A glutamate on one of the target's helices sits in unusually greasy company, with alanine, cysteine, isoleucine and leucine close by. It belongs to a winged helix-turn-helix domain-containing protein from Bacteroidota, and our binder is a nanobody modelled against that surface.

Target: HVQQLTEREACLIEYLYLNHNQLLKRDQILMSVWKKDDYFTGRSMDVFISRLRKYFNSDPKIKIESVRNIGLEFKIEKP

Starting nanobody: QVQLQESGGGLVQAGGSLRLSCAASRSSISSYRMNWYRQPPGMQRELVATIFIIGKLEYADSVKGRFTISRDRARNTVYLQMNSLKPEDTGVYYCNAEPFTLPRLSLEGYWGQGTQVTVSS

Co-folded model of the target and the binder:
Amino acid sequence: HVQQLTEREACLIEYLYLNHNQLLKRDQILMSVWKKDDYFTGRSMDVFISRLRKYFNSDPKIKIESVRNIGLEFKIEKP
Amino acid sequence: QVQLQESGGGLVQAGGSLRLSCAASRSSISSYRMNWYRQPPGMQRELVATIFIIGKLEYADSVKGRFTISRDRARNTVYLQMNSLKPEDTGVYYCNAEPFTLPRLSLEGYWGQGTQVTVSS
Repeated sequence: HVQQLTEREACLIEYLYLNHNQLLKRDQILMSVWKKDDYFTGRSMDVFISRLRKYFNSDPKIKIESVRNIGLEFKIEKP
Repeated sequence: QVQLQESGGGLVQAGGSLRLSCAASRSSISSYRMNWYRQPPGMQRELVATIFIIGKLEYADSVKGRFTISRDRARNTVYLQMNSLKPEDTGVYYCNAEPFTLPRLSLEGYWGQGTQVTVSS
């Protein structure tokens, strides 16, 4: 837990958390966090999502689930 | 590790206004959820206002419509504009920076030293 998140990573995590358990379209996430939805921001988001999955790997109640060709859902399982 | 310093407190008459500042150093405020708390005399610290990393604003019901939180990224500073002040707004106001608030990734926030606000009738 000692790695400090970049500003973009922190913003992305916060956005996903504020919209947890909701399917978010890829362009919606890009426009909200990056303020644009071009090819390069899409590639950057994929790298950040991969990092976030590693951060949450040890917590089985948290999952970032991809829905092919649509978007992402930040799932938080309640006990 | 971000460091925070509040300023702008003081003595003001009921109905008056104050603007609090929270200057940050060593890290960008853009990486944190930024909060203002207050501690009235003899009471527990309570949340007053939040500006989320993405820019969403939230307020305690007791201050809605009277207080405004904002940030200036170029100055690395968060503000609390307090209008229509009431004696019950009296207390020490603290700036707080939170990296983020997931149950498993919650980190202790960073706090300023506080600034006294006194509202007289």

Numbering runs sequentially along each chain, with no antibody scheme. The glutamate is target E14, and the nanobody's CDR2 loop covers it, while CDR1 meets target E7 and CDR3 reaches target I13, F56 and F74. All structures and outcomes here are computed predictions, and none has been checked by experiment. Each round mutates the template, the best design so far.

Round 1 makes S31L in CDR1, and predicted binding is about the same. The serine grazes target E7 and A10, whereas leucine rests against E7 for no evident gain. The template stays.

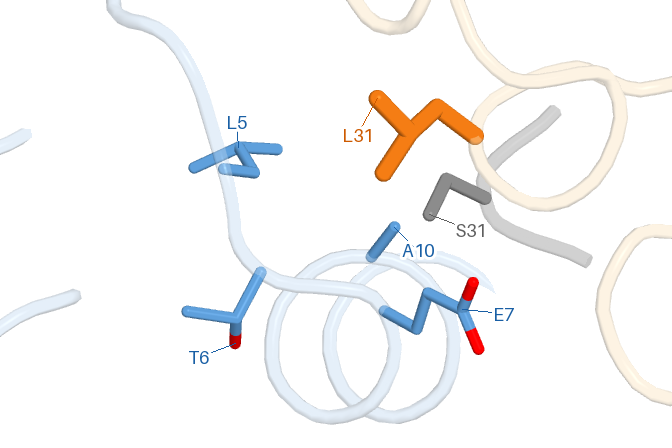
S31L beside target L5, T6, E7 and A10, with the old side chain gray, the new one orange and target residues blue. In every panel, a dashed line is a polar contact in that particular model; the text follows the consensus of the predictions, so the two can differ.

Round 2 brings I54F to CDR2, which is predicted to stabilize the complex. Isoleucine touches target C11, Y15 and S32; phenylalanine lies against E14, Y15 and L18, keeping the backbone hydrogen bond to E14 and adding one to K35. The broad ring probably covers this helix face better. This design becomes the template.

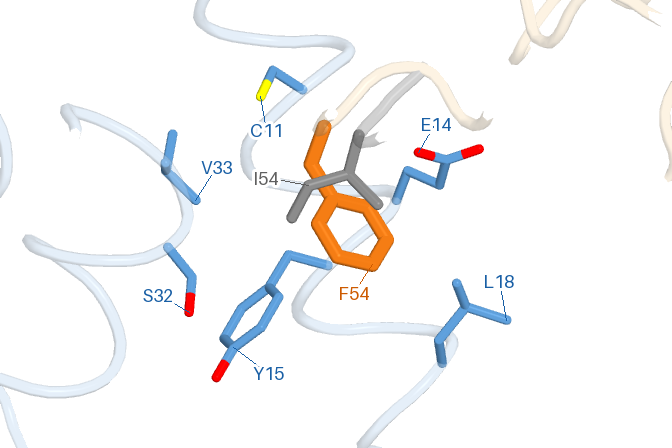
I54F among target C11, E14, Y15, L18 and S32.

Next door, round 3 tries I53L, and the modelled interface deteriorates sharply. Isoleucine nestles against target A10, C11 and E14, its backbone hydrogen-bonded to E14. With leucine, the nanobody cannot be placed reliably. The two side chains differ only in branching, so shape seems to matter here, and I53 stays.

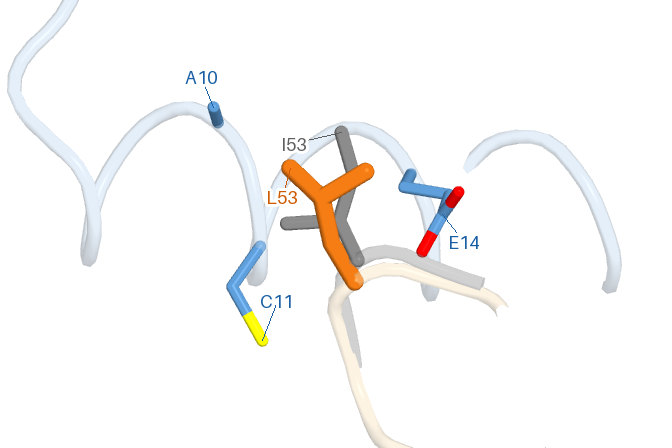
I53L with target A10, C11 and E14.

Round 4 tests I53D, and the variant is predicted to bind far more weakly, with no dependable binding geometry. Aspartate would replace a hydrophobic contact with a negative charge beside target E14, a likely source of repulsion. It is dropped.

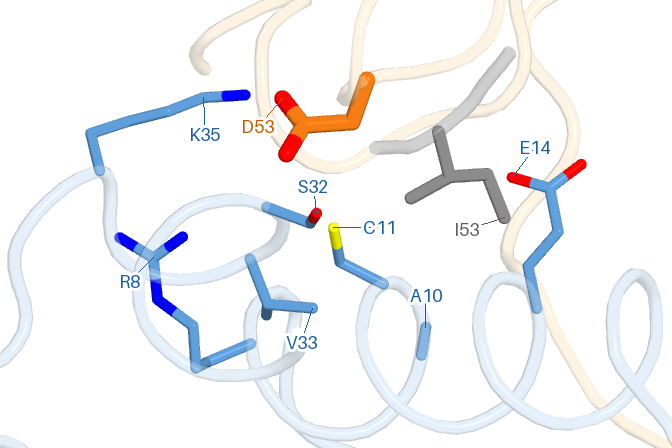
I53D near target A10, C11, E14 and K35.

In round 5, L105Q in CDR3 leaves predicted stability essentially unchanged. The template's leucine leans on target Y17, while glutamine finds no lasting partner. That contact apparently contributes little in this design, and the template is retained.

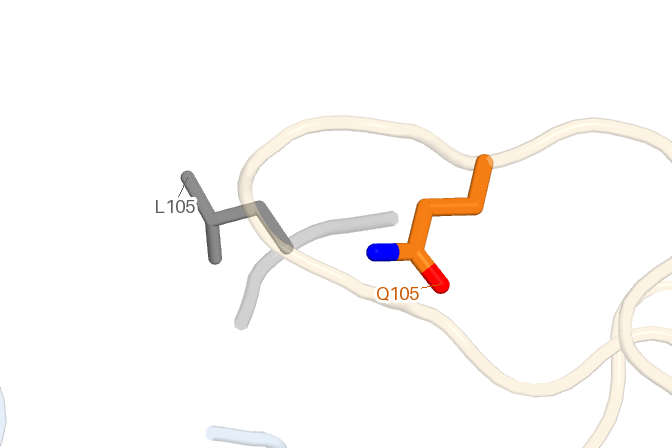
L105Q, with the old binder laid onto the new pose and no target residue close enough to draw.

Round 6 puts S28K in CDR1, and the modelled interface holds level. Serine has no persistent contact; lysine brushes target E7, and binder S30 gains a hydrogen bond to that glutamate. The opposite charges may meet too loosely to help, and the mutation is not kept.

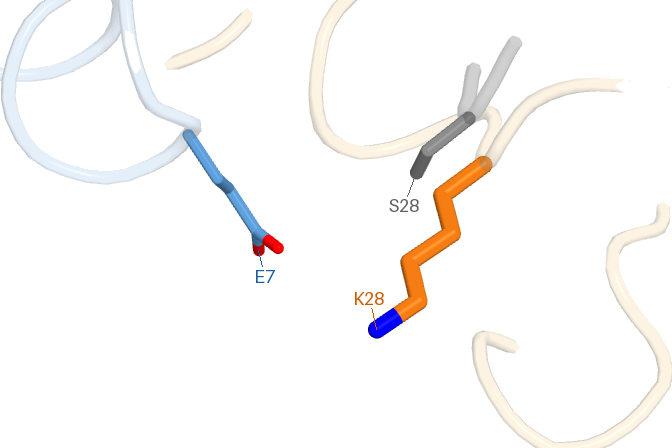
S28K and target E7.

Round 7 introduces P103L in CDR3, which is predicted to destabilize the complex. Proline only skims target H1, S58 and D59, and leucine loses even that. Binder L102 gains target Y17 but loses Y55 and its backbone hydrogen bond with Q3, while binder L105 lets go of Y17. Proline's rigid ring plausibly positions its neighbors, and it stays.

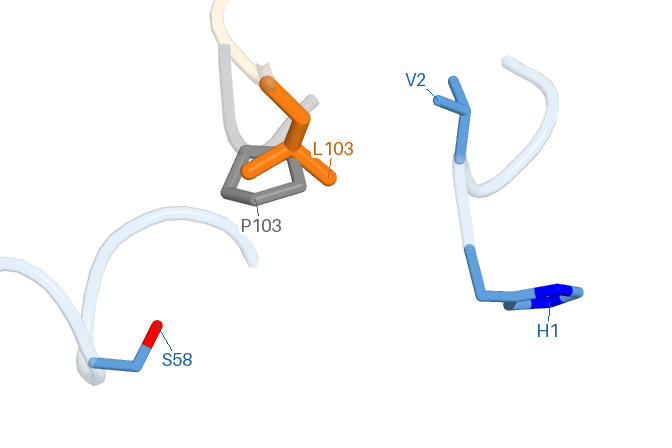
P103L near target H1, V2 and S58.

Round 8 combines S30R, F52H, F100H and L102R across the three loops, and predicted binding is much weaker. In the template, binder S30 meets target E7, F52 covers target E14 and L18, and F100 and L102 span a largely hydrophobic target patch including I13, Y17 and F56. The variant has no trustworthy placement. Added polarity may be responsible, though no single mutation can be blamed, and all are discarded.

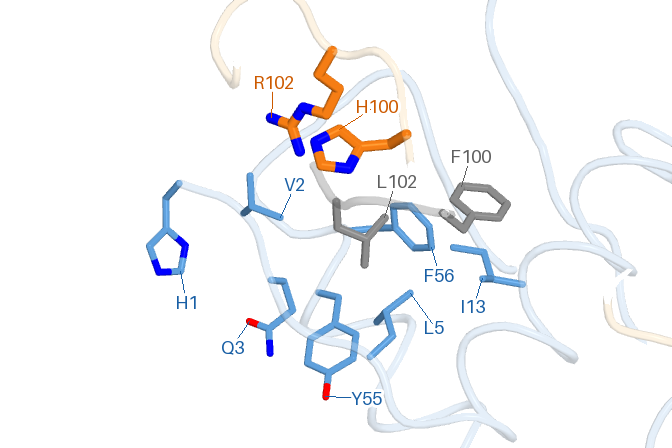
L102R and F100H laid onto the earlier design's pose, near target Q3, L5, I13, Y55 and F56.

Round 9 makes S31D in CDR1, and the modelled interface deteriorates severely. Serine sits at the edge of target L5, E7 and A10; with aspartate, no convincing complex emerges. Since leucine is tolerated here, repulsion from E7 is a likelier cause than size. The template stands.

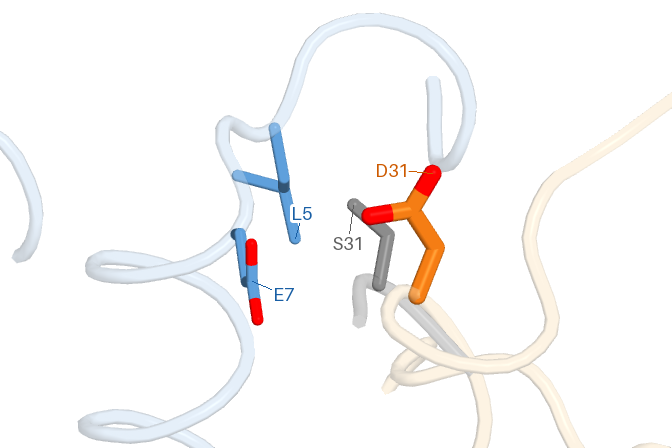
S31D beside target L5 and E7.

Round 10 tries L102I in CDR3, and the nanobody is predicted to bind more tightly. Isoleucine preserves the contacts with target L5, I13, Y55 and F56 and the backbone hydrogen bond with Q3, and now also presses against Q3. Binder L105 loses target Y17. Branching nearer the backbone may suit this spot, and I102 enters the template.

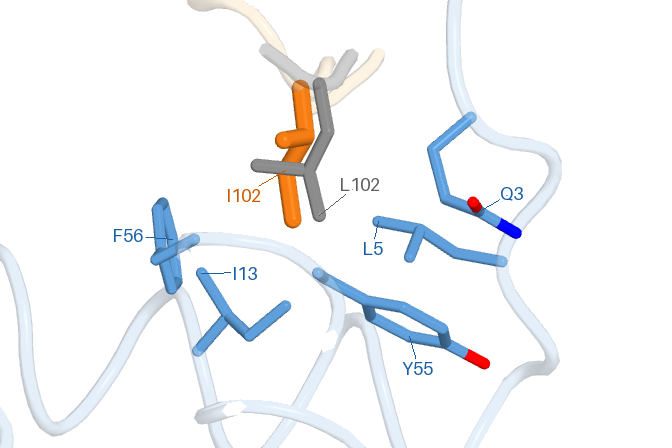
L102I among target Q3, L5, I13, Y55 and F56.

In round 11, I53N in CDR2 is predicted to destabilize the complex greatly. Isoleucine's fit against target A10, C11 and E14 gives way to an uncertain placement, so I53 remains. Asparagine is neutral, so charge alone cannot explain this position. Together with leucine and aspartate, it suggests a need for both hydrophobicity and the particular shape of isoleucine.

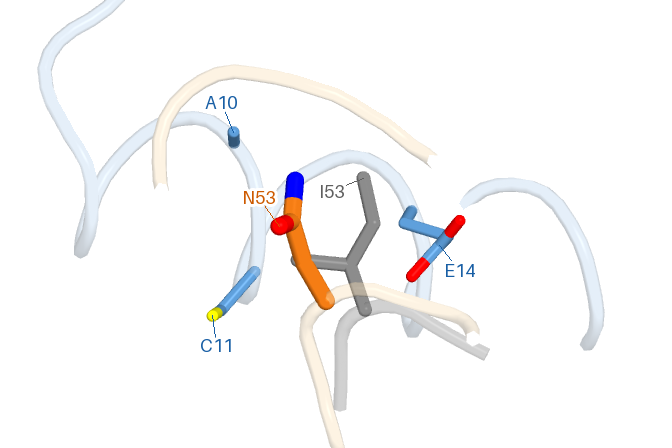
I53N with target A10, C11 and E14.

Round 12 tests F52Y in CDR2, and predicted binding hardly moves. Either ring lies on target E14 and L18, so the added hydroxyl seems to offer nothing. The template keeps phenylalanine.

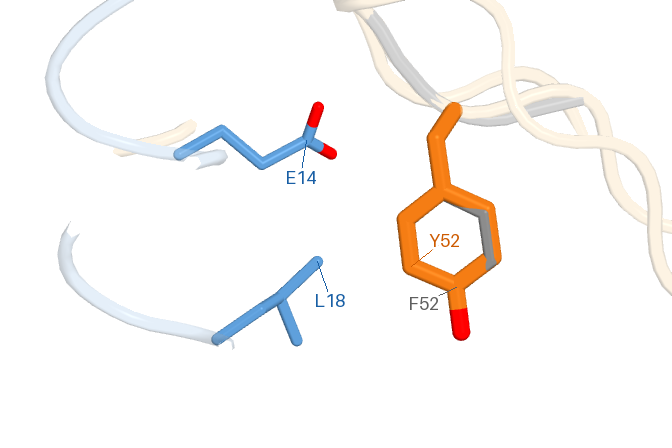
F52Y against target E14 and L18.

Round 13 joins S31L in CDR1 with P99R, F100Y and L105I in CDR3, and the modelled interface improves greatly. Binder L31 settles on target T6 and E7, R99 grazes target Q4 where proline had no stable contact, and Y100 retains target I13, E14 and Y17. Position 105 goes from skimming target V2 to lying against Y17, F56, I62 and F74, and binder P103 also gains F56. Fuller burial of this hydrophobic patch is a plausible explanation, but the credit belongs to the set, which is carried forward whole.

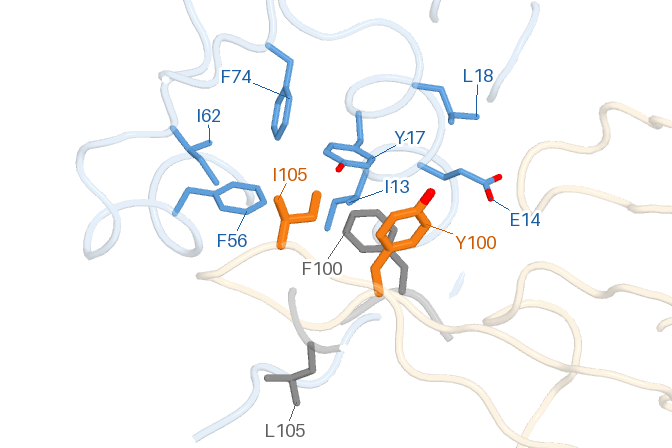
F100Y and L105I with target I13, E14, Y17, F56, I62 and F74.

Round 14 applies R33N, F54R, T101P and I105N, and the variant is predicted to bind far more weakly, with no credible docked arrangement. The mutations remove the CDR1 arginine that forms a salt bridge with target E14, the ring on target Y15 and L18, the threonine on target V2 and the isoleucine on the patch around target F56. Any of these losses could matter, and the set is rejected.

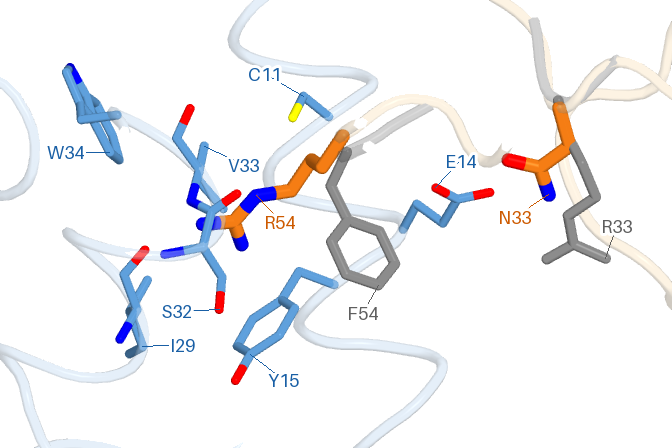
F54R and R33N laid onto the earlier design's pose, near target C11, E14, Y15 and S32.

Round 15 makes S30A in CDR1, with no appreciable change in predicted stability. Alanine touches target E7 as serine does. Binder R73 gains a salt bridge to E7 while binder L31 loses target T6, perhaps an even trade. Serine stays.

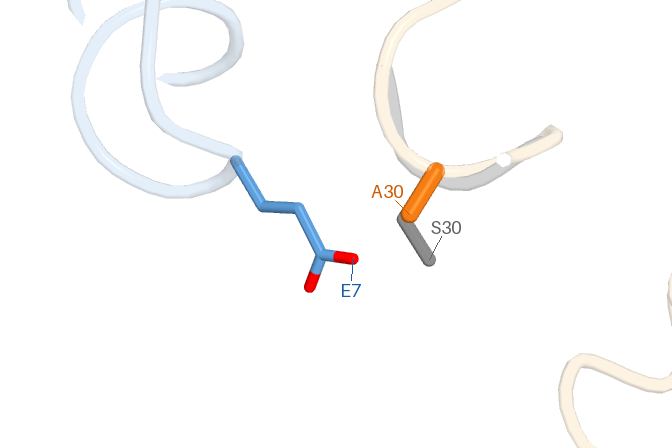
S30A beside target E7.

With I102S in CDR3, round 16 sees the modelled interface deteriorate. Serine hydrogen-bonds to the backbone of target Q3 and still touches F56, but gives up L5, I13 and Y55, and binder P103 loses F56. The polar bond probably cannot repay the lost hydrophobic contact, so I102 is kept.

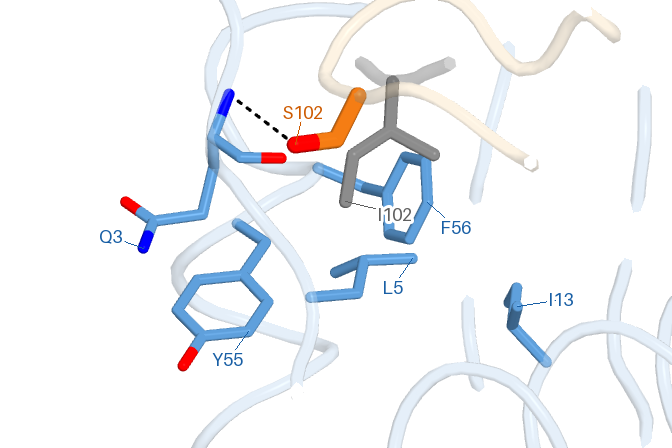
I102S among target Q3, L5, I13, Y55 and F56.

Round 17 restores starting residues through F54I, Y100F, I102L and I105L, which together are predicted to destabilize the complex strongly. Position 54 returns to target C11, Y15 and S32, losing L18 and the hydrogen bond to K35. Position 102 trades target Q3 for L52, binder P103 shifts from target F56 to Y55, and binder L31 loses target T6. Positions 100 and 105 keep their partners. The result agrees with rounds 2 and 10, though it isolates no mutation, and the template is unchanged.

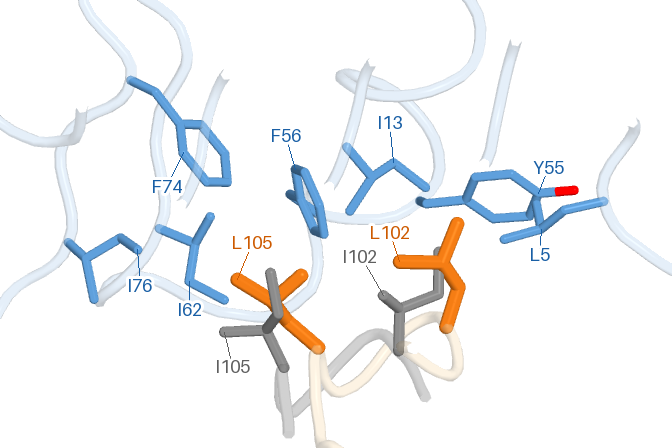
I102L and I105L with target L5, I13, Y55, F56, I62 and F74.

Round 18 tries F52H in CDR2, and predicted binding stays level. Histidine keeps the contacts with target E14 and L18 and adds a hydrogen bond to E14, but binder R33 loses its salt bridge there and binder L31 loses target T6. One polar partner may simply replace another. The mutation is not adopted.

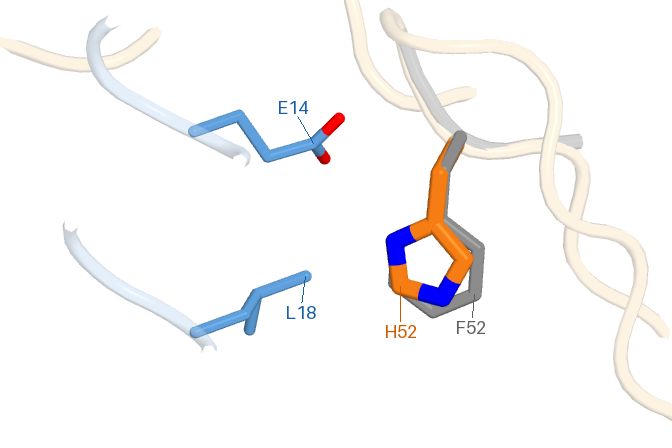
F52H against target E14 and L18.

The best design is the one from round 13. It carries S31L, I54F, P99R, F100Y, L102I and L105I, has a confidently modelled interface, and is predicted to bind far more tightly than the starting nanobody.

Final nanobody: QVQLQESGGGLVQAGGSLRLSCAASRSSISLYRMNWYRQPPGMQRELVATIFIFGKLEYADSVKGRFTISRDRARNTVYLQMNSLKPEDTGVYYCNAERYTIPRISLEGYWGQGTQVTVSS

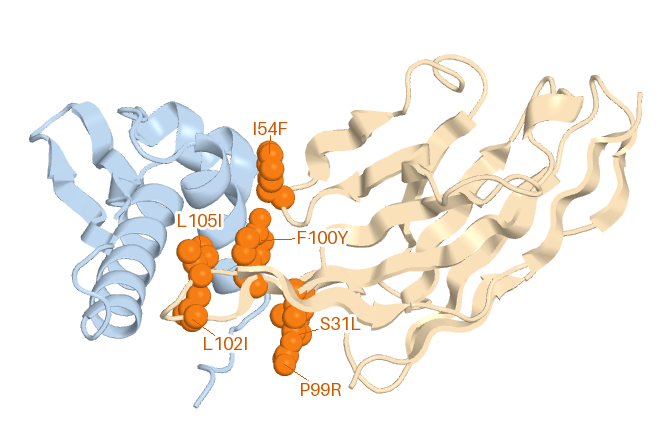
The whole final complex, with the target pale blue, the binder pale orange and side chains that differ from the start as orange spheres.

For this target, the predictions favor a binder that surrounds E14 and covers the adjacent hydrophobic patch. In CDR2, that means isoleucine at 53 and phenylalanine at 54, both offering backbone hydrogen bonds to the glutamate, plus a ring at 52, where phenylalanine, tyrosine and histidine all serve. In CDR3, they favor isoleucine at 102 against target L5, I13, Y55 and F56, with proline beside it at 103. An aromatic residue at 100 and isoleucine at 105 complete the cover in the best design, although their individual contributions are unresolved.

CDR1 is more forgiving at 28, 30 and 31, provided 31 does not bring an aspartate toward target E7. The predictions also argue against a small polar residue at 102, against making several hydrophobic contact positions polar at once, and against replacing I53, even with something as similar as leucine.